# An antibody Fv against a bacterial GIY-YIG domain

The surface this antibody covers on its target, a bacterial GIY-YIG domain-containing protein, runs from a loop rich in aromatic residues, across a helix and neighbouring strands, to a patch bearing lysines. All structures and binding outcomes here come from computation, and none has been measured.

Target sequence: MKDYYVYILLCNDGSYYTGMTSNMDARLWQHNNAYFPECYTASRLPLKLVYQTTFSDKYQAFDFEHRIKGWSRKKKQALISVDWNALSKVNN

Starting Fv: VH: EVQLVESGGGLVQPGGSLRLSCAASGFTFSKYAMTWVRQAPGKGLEWVSYINAIGSKTYYADSVKGRFTISRDNSKNTLYLQMNSLRAEDTAVYYCARVTAGFDSMISDVWGQGTLVTVSS VL: DIQMTQSPSSLSASVGDRVTITCQASQDVGDGLNWYQQKPGKAPKLLIYDADFLQTGVPSRFSGSGSGTDFTFTISSLQPEDIATYYCQQSFWPPWTFGQGTKVEIK

Backbone model:
């Protein structure tokens, strides 16, 4: 059975990066060694893993990652703290 | 239109040098990693080199390590491959390609037309 | 280095046939497997990424499956414009490696 991860990194400038992978250790290595092709994290090292969740369904992981990628900073902060009430109020 | 155009190929003697260029247009070049892939006549594809978006890290295939240098000038939207100490086995069409991240893969989603390098006495 | 072995090396099929190409990695590459199409005299074109995601603009007759070490590429109904060489490529770990290619022809 294969696991798929959606994760959030805290960048050096305080911003967040959202991604997905089947292997968190490999992906963190890619980010930390600037092997990852997108420029965002390479210019904002060091990074801290601040959120990770697991899916057994690759398409559910894909849908979730794309949904949260568009969230506001406040919604992402609430997700990291696991405060569902704060998430609801930010949308209002 | 997103476009990559290679140039600088030609005929060179063994031990010689060439510098390939890849001109990018139609996208924000500095946001993307880049790669070189080559194809010897009648043969398959071989990865050559990779450079991240900001130019801070480079990677090379063992067959070219120490002889080839990938670089980029983000102010000119141009990727380079400096090829030194050329050998007959370096004869190939050289493609540049734009790299994006997939779920697990790194994706060469836009390719240039290629430029031919011939290393012959 | 991770070796990618494609089968078959070449094939000939009729228009409308189902075509299947396999790709085997010497080590686990997760879902980090892409499929490219290359027509004579042209640059490669990305068809499928991450084993089974179809690139935008690619016809739905193309599909992929697999994970880990064993991957399959399928053309559900071969068309004349599908005459090309097809390459698998792992890009999960450096160095990136390609299969040797599969040449597809029409009978």

Numbering is sequential along each chain, not by an antibody scheme. Binder residues are labelled heavy-chain or light-chain, and unlabelled numbered residues belong to the target. Each step is compared with the parent sequence, the best design up to that point.

## The Tyr35 loop and the Lys58 helix

The first step, heavy-chain Tyr50→Phe in CDR-H2, ranks about level with the parent sequence. The tyrosine hydrogen-bonds to the backbone of the target's Tyr35, whereas phenylalanine, lacking the hydroxyl, packs against that residue. The hydrogen bond seems dispensable while a ring remains, and the parent sequence stays.

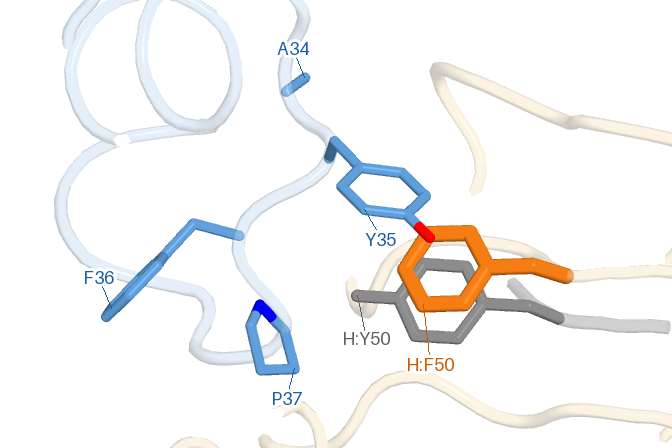
Heavy-chain Tyr50→Phe beside target Tyr35, Phe36 and Pro37, with the old side chain gray, the new one orange and the target's residues blue. Throughout, dashed lines are the polar contacts of just the one model drawn; a bond that most other predictions lack is treated as absent in the text.

Light-chain Asp52→Glu, in CDR-L2, also leaves the ranking much as it was. Either acid forms a salt bridge with Lys58 and a hydrogen bond with Tyr59, so the extra methylene appears to be accommodated. Nearby, light-chain Asp50 loses its backbone hydrogen bond to Lys58, while farther off heavy-chain Tyr59 gains contact with Trp29. Aspartate is retained.

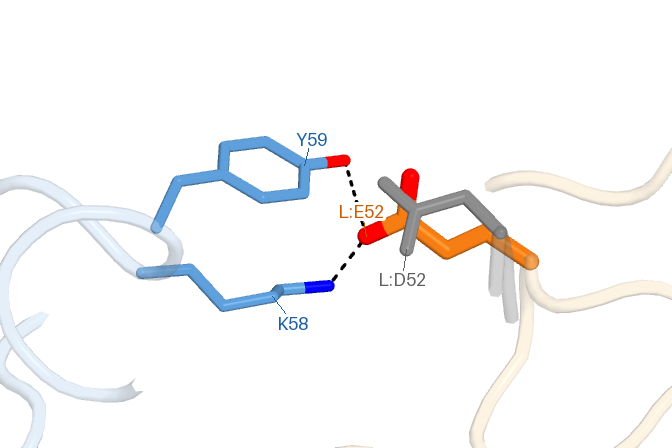
Light-chain Asp52→Glu with target Lys58 and Tyr59.

With heavy-chain Tyr50→Lys, the design ranks far worse, and the replacement is dropped. The model cannot place this variant reliably, so nothing can be said about what succeeds the hydrogen bond to Tyr35. Since phenylalanine is tolerated here, the likely trouble is putting a flexible, charged side chain where a flat ring meets the aromatic loop.

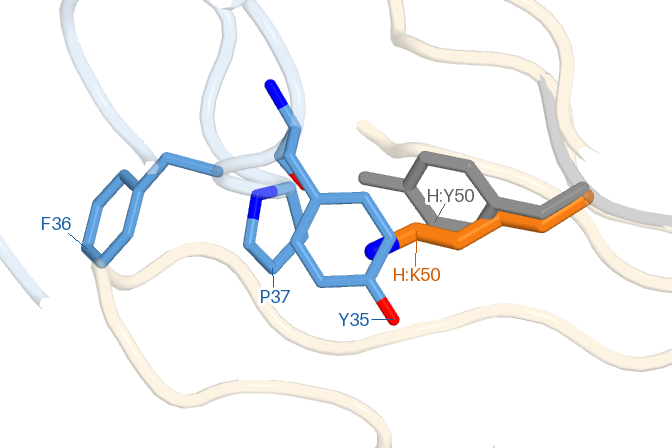
Heavy-chain Tyr50→Lys, laid onto the parent's pose, with target Tyr35, Phe36 and Pro37.

## Around Cys39 and Pro37

In CDR-H1, heavy-chain Lys31→His ranks neither better nor worse. Histidine packs against Cys39 as lysine does, and adds a hydrogen bond between the two backbones. CDR-H3 also gains backbone hydrogen bonds to Thr21 and Arg27, yet none of this moves the ranking. The position apparently does not depend on lysine's charge, and the parent sequence is unchanged.

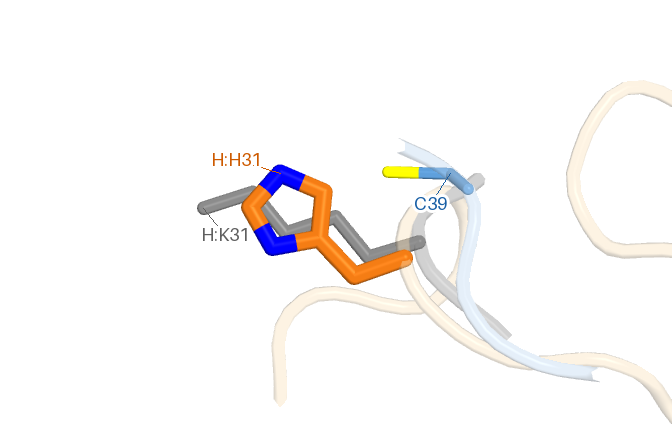
Heavy-chain Lys31→His next to target Cys39.

Heavy-chain Thr100→Val, in CDR-H3, makes no appreciable difference and is not adopted. It trades a hydroxyl for a methyl on a side chain of nearly the same shape. Both residues only graze Pro37, so there is probably too little contact for polarity to matter.

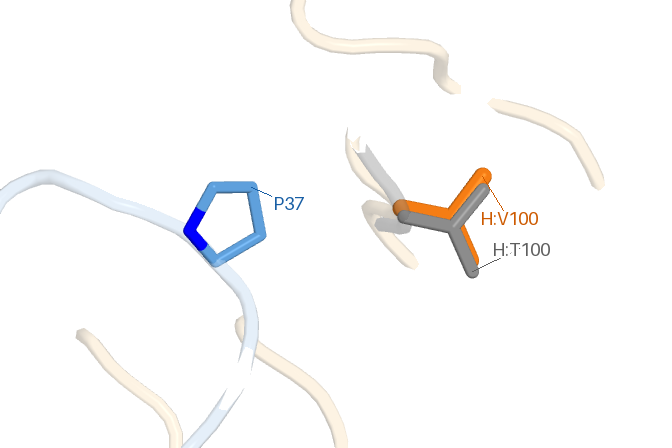
Heavy-chain Thr100→Val near target Pro37.

The ranking also holds steady for heavy-chain Ile54→Val in CDR-H2. Isoleucine rests on the helical residues Ala42 and Ser43, while the shorter valine gives up both and just brushes Cys39. This suggests that the packing at this edge contributes little. Isoleucine stays.

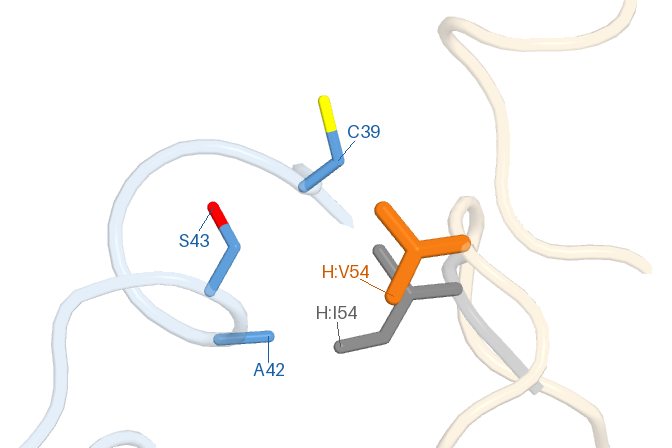
Heavy-chain Ile54→Val with target Cys39, Ala42 and Ser43.

## CDR-H3 and CDR-L1 against the target's loops and strands

Heavy-chain Asp104→Gly ranks far worse than the parent sequence and is discarded. The aspartate, in CDR-H3, hydrogen-bonds to Thr21 and to both the side chain and backbone of Ser22. The glycine variant has no dependable docked structure. Removing the side chain eliminates those hydrogen-bond acceptors, and glycine may also loosen the antibody loop.

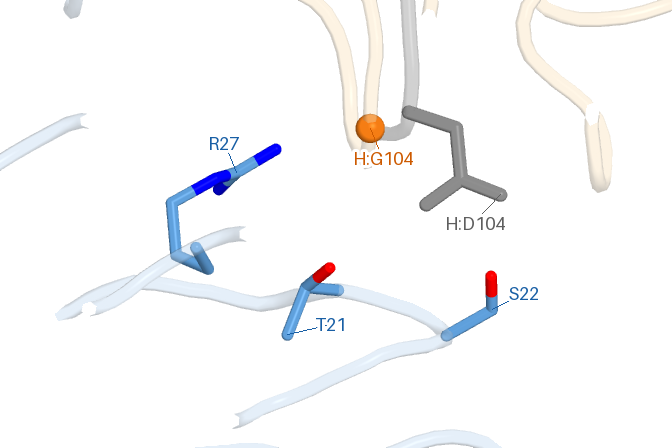
Heavy-chain Asp104→Gly, laid onto the parent's pose, with target Thr21, Ser22 and Arg27.

Two residues along, heavy-chain Met106→Leu comes out about even. Leucine lies against Tyr35 and Pro37 just as methionine does. A branched aliphatic group of similar size seems to serve as well as the thioether without reaching anything new, so the parent sequence stands.

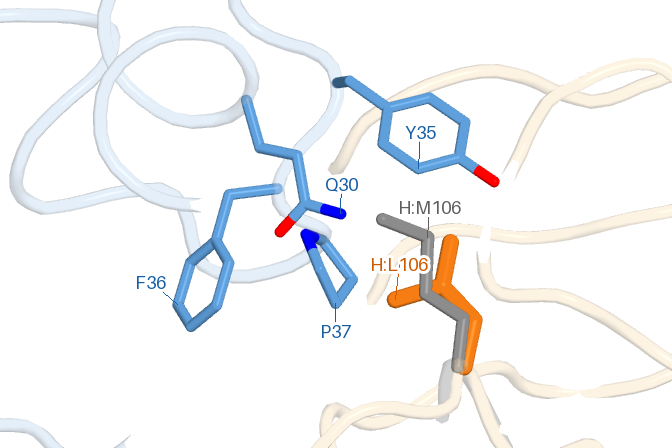
Heavy-chain Met106→Leu among target Gln30, Tyr35, Phe36 and Pro37.

The next step, heavy-chain Asp104→Asn, ranks worse and is set aside. Again the predicted complex is too uncertain to show what becomes of the hydrogen bonds to Thr21 and Ser22. Asparagine keeps aspartate's shape but loses the charge and exchanges an acceptor for a donor. Taken with the larger penalty for glycine, this suggests that the carboxylate itself matters, perhaps helped by the target's nearby Arg27.

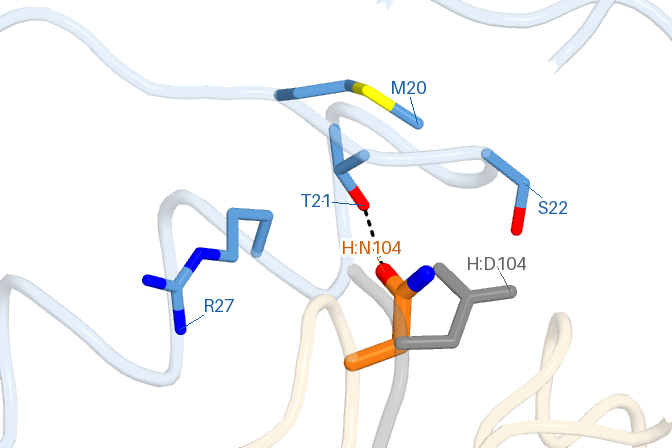
Heavy-chain Asp104→Asn with target Met20, Thr21, Ser22 and Arg27.

For light-chain Asp31→Glu, in CDR-L1, the ranking is essentially unchanged. Aspartate forms salt bridges with Lys2 and Lys58 and hydrogen-bonds to Tyr4. Glutamate keeps the Lys58 bridge and the Tyr4 bond and packs against these residues, but meets Lys2 through packing alone. This basic patch appears to accept either length of acid, and aspartate remains.

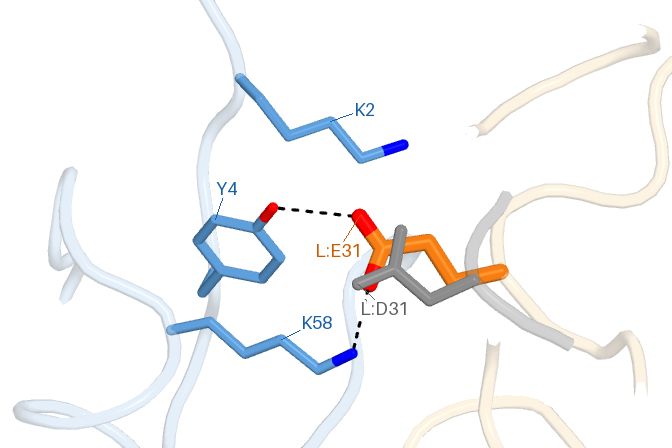
Light-chain Asp31→Glu with target Lys2, Tyr4 and Lys58.

## Side-chain size at Pro37 and Phe62

Heavy-chain Met106→Phe ranks better and becomes the new parent sequence. Methionine touches Tyr35 and Pro37, and the ring keeps both while extending to Gln30 and Phe36. Aromatic rings pack well against proline and against one another, and since leucine brings no gain, the benefit plausibly comes from the broader, flatter surface. It comes even though heavy-chain Tyr59 loses its hydrogen bond to the Asn33 backbone and light-chain Trp96 stops packing on Tyr35.

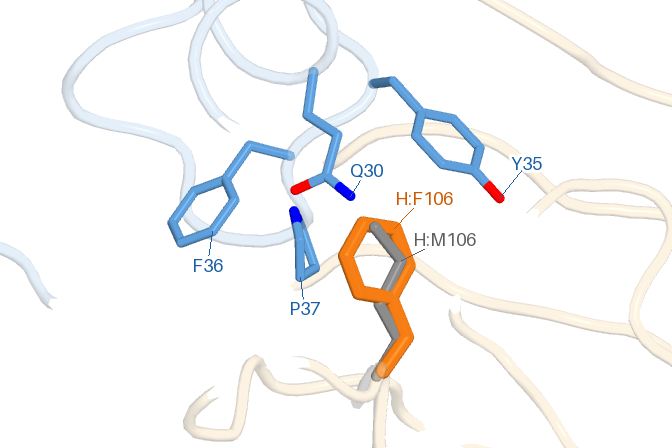
Heavy-chain Met106→Phe among target Gln30, Tyr35, Phe36 and Pro37.

Made on this new parent, heavy-chain Val99→Phe ranks worse. Valine, in CDR-H3, sits against Pro37, but the larger ring hardly touches it. Tyr35 also loses its packing with heavy-chain Phe106 and light-chain Pro94, and its hydrogen bond with light-chain Trp96. The ring probably does not fit and disturbs the residues that cradle the target's loop, so valine is kept.

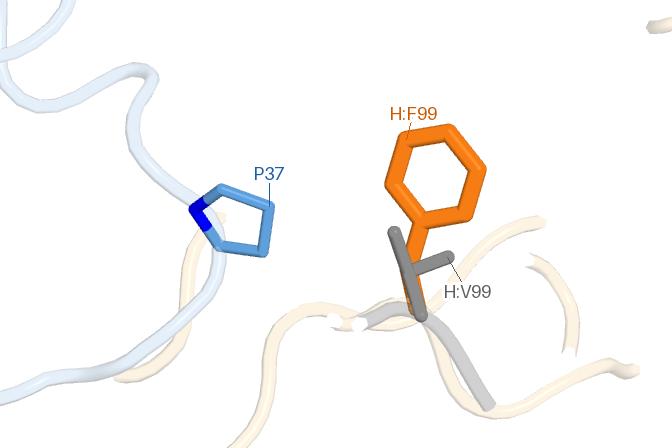
Heavy-chain Val99→Phe beside target Pro37.

Light-chain Phe53→Ser, in CDR-L2, ranks on a par with the parent sequence. Phenylalanine covers Lys58, Tyr59 and Phe62 on the target's helix, whereas serine makes no lasting contact. Elsewhere, heavy-chain Tyr59 regains its bond to the Asn33 backbone and light-chain Trp93 reaches Trp29. Those gains may compensate, or the ring may matter less than it looks; the contacts do not settle which. The replacement is not carried forward.

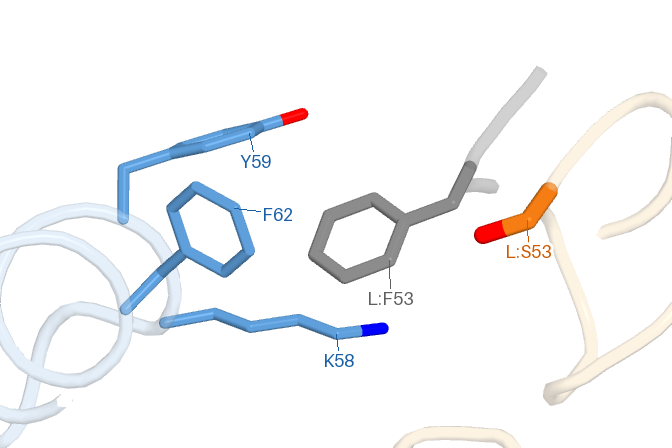
Light-chain Phe53→Ser with target Lys58, Tyr59 and Phe62.

A worse ranking follows heavy-chain Ala33→Tyr in CDR-H1. Alanine packs on Pro37, close enough for their backbones to hydrogen-bond. Tyrosine loses both interactions and only skims Glu38, and the binder shifts on the target. Heavy-chain Lys31, Tyr50 and Asn52 lose contacts with Cys39, Tyr35 and Ala34, respectively. Although heavy-chain Asp104 gains a salt bridge with Arg27, the bulky ring seems to prise the loop out of its seat, and it is rejected.

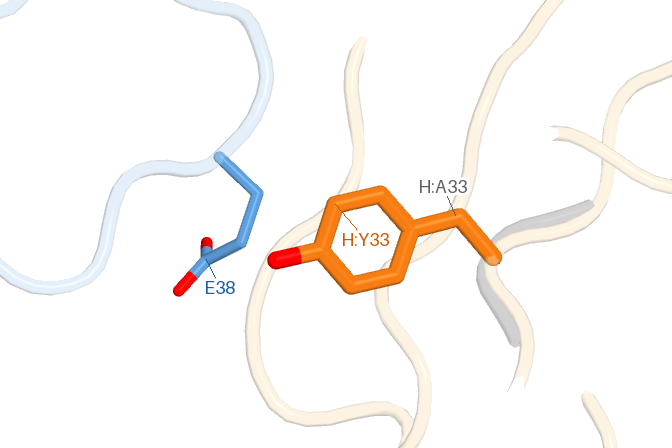
Heavy-chain Ala33→Tyr with target Glu38, the old binder laid onto the new pose.

Heavy-chain Ala33→Asp likewise ranks worse, leaving alanine in place. Aspartate still packs on Pro37, but the backbone hydrogen bond is gone, as are those from heavy-chain Tyr50 and Asn52 to the loop's backbone. Both replacements are larger than alanine and both break its hydrogen bond, which points to a tight space. A negative charge near Glu38 may add to the cost.

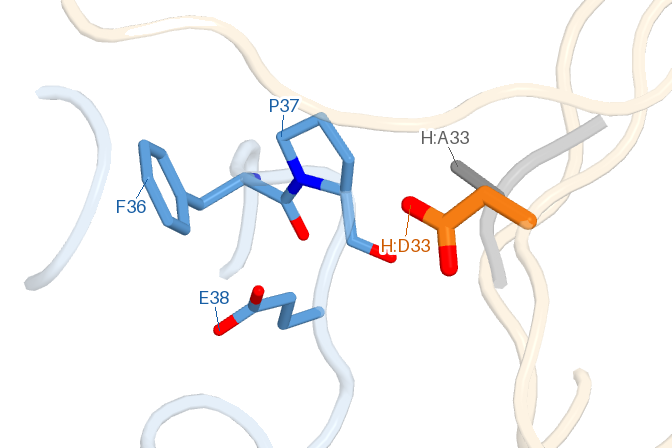
Heavy-chain Ala33→Asp with target Phe36, Pro37 and Glu38.

## The surface from Met20 to Asn23

Replacing the ring in CDR-H3 by heavy-chain Phe103→Gln gives a design that ranks worse. Phenylalanine nestles among Tyr4, Met20, Thr21, Lys58 and Ala61. Glutamine preserves the backbone hydrogen bond to Arg27 but packs only on Met20, and Lys2 loses its links to light-chain Asp31 and Ser67. A slender polar side chain presumably cannot fill this largely nonpolar site, so phenylalanine stays.

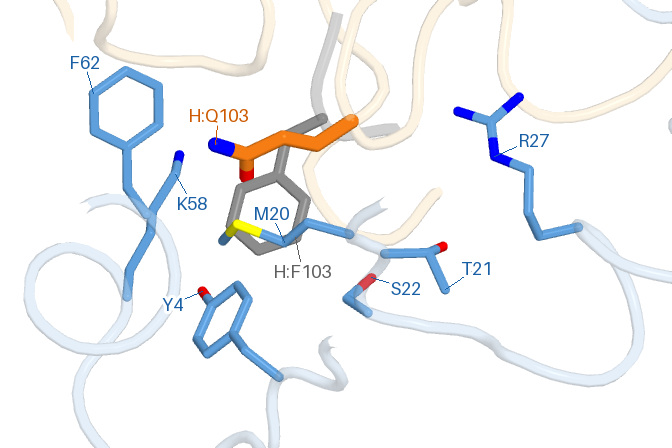
Heavy-chain Phe103→Gln with target Tyr4, Met20, Thr21, Ser22, Arg27, Lys58 and Phe62.

Light-chain Gly30→Tyr, in CDR-L1, ranks better and is taken into the parent sequence. Glycine makes only glancing contact with Lys2 and Ser22. Tyrosine packs against Ser22 and Asn23 and hydrogen-bonds to Asn23. It appears to occupy unused space beside this polar loop, which suits a side chain offering both a flat face and a hydroxyl.

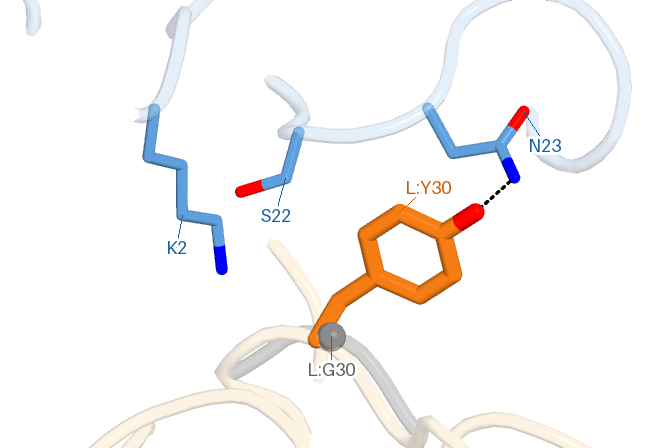
Light-chain Gly30→Tyr with target Lys2, Ser22 and Asn23.

## The resulting complex

The best design carries heavy-chain Met106→Phe/light-chain Gly30→Tyr. It ranks far better than the starting Fv in predicted binding, though its modelled interface is only moderately confident.

Final Fv: VH: EVQLVESGGGLVQPGGSLRLSCAASGFTFSKYAMTWVRQAPGKGLEWVSYINAIGSKTYYADSVKGRFTISRDNSKNTLYLQMNSLRAEDTAVYYCARVTAGFDSFISDVWGQGTLVTVSS VL: DIQMTQSPSSLSASVGDRVTITCQASQDVYDGLNWYQQKPGKAPKLLIYDADFLQTGVPSRFSGSGSGTDFTFTISSLQPEDIATYYCQQSFWPPWTFGQGTKVEIK

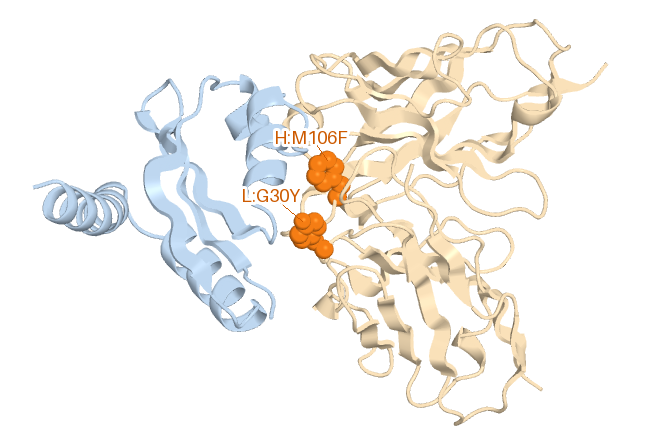
The whole final complex, with the target pale blue, the binder pale orange and the side chains that differ from the start as orange spheres.

## What this target wants from a binder

Around the target's loop from Tyr35 to Pro37, the predictions favor aromatic rings alongside small side chains. Heavy-chain position 106 does best with phenylalanine, and heavy-chain position 50 accepts tyrosine or phenylalanine. Heavy-chain Ala33 and Val99 seem to need their compactness to let Pro37 sit close.

Around Met20 to Asn23, the predictions favor a hydrophobic ring at heavy-chain position 103, aspartate at heavy-chain position 104 facing Thr21 and Ser22, and tyrosine at light-chain position 30 reaching Asn23. At Lys58, either acid serves at light-chain positions 31 and 52, though uncharged residues are untested there. Heavy-chain positions 31, 54 and 100 and light-chain position 53 each tolerate the replacement tried.

The changes to avoid, on these predictions, are lysine at heavy-chain position 50, bulk or negative charge at heavy-chain position 33, a large ring at heavy-chain position 99, and loss of either the heavy-chain Phe103 ring or the heavy-chain Asp104 carboxylate.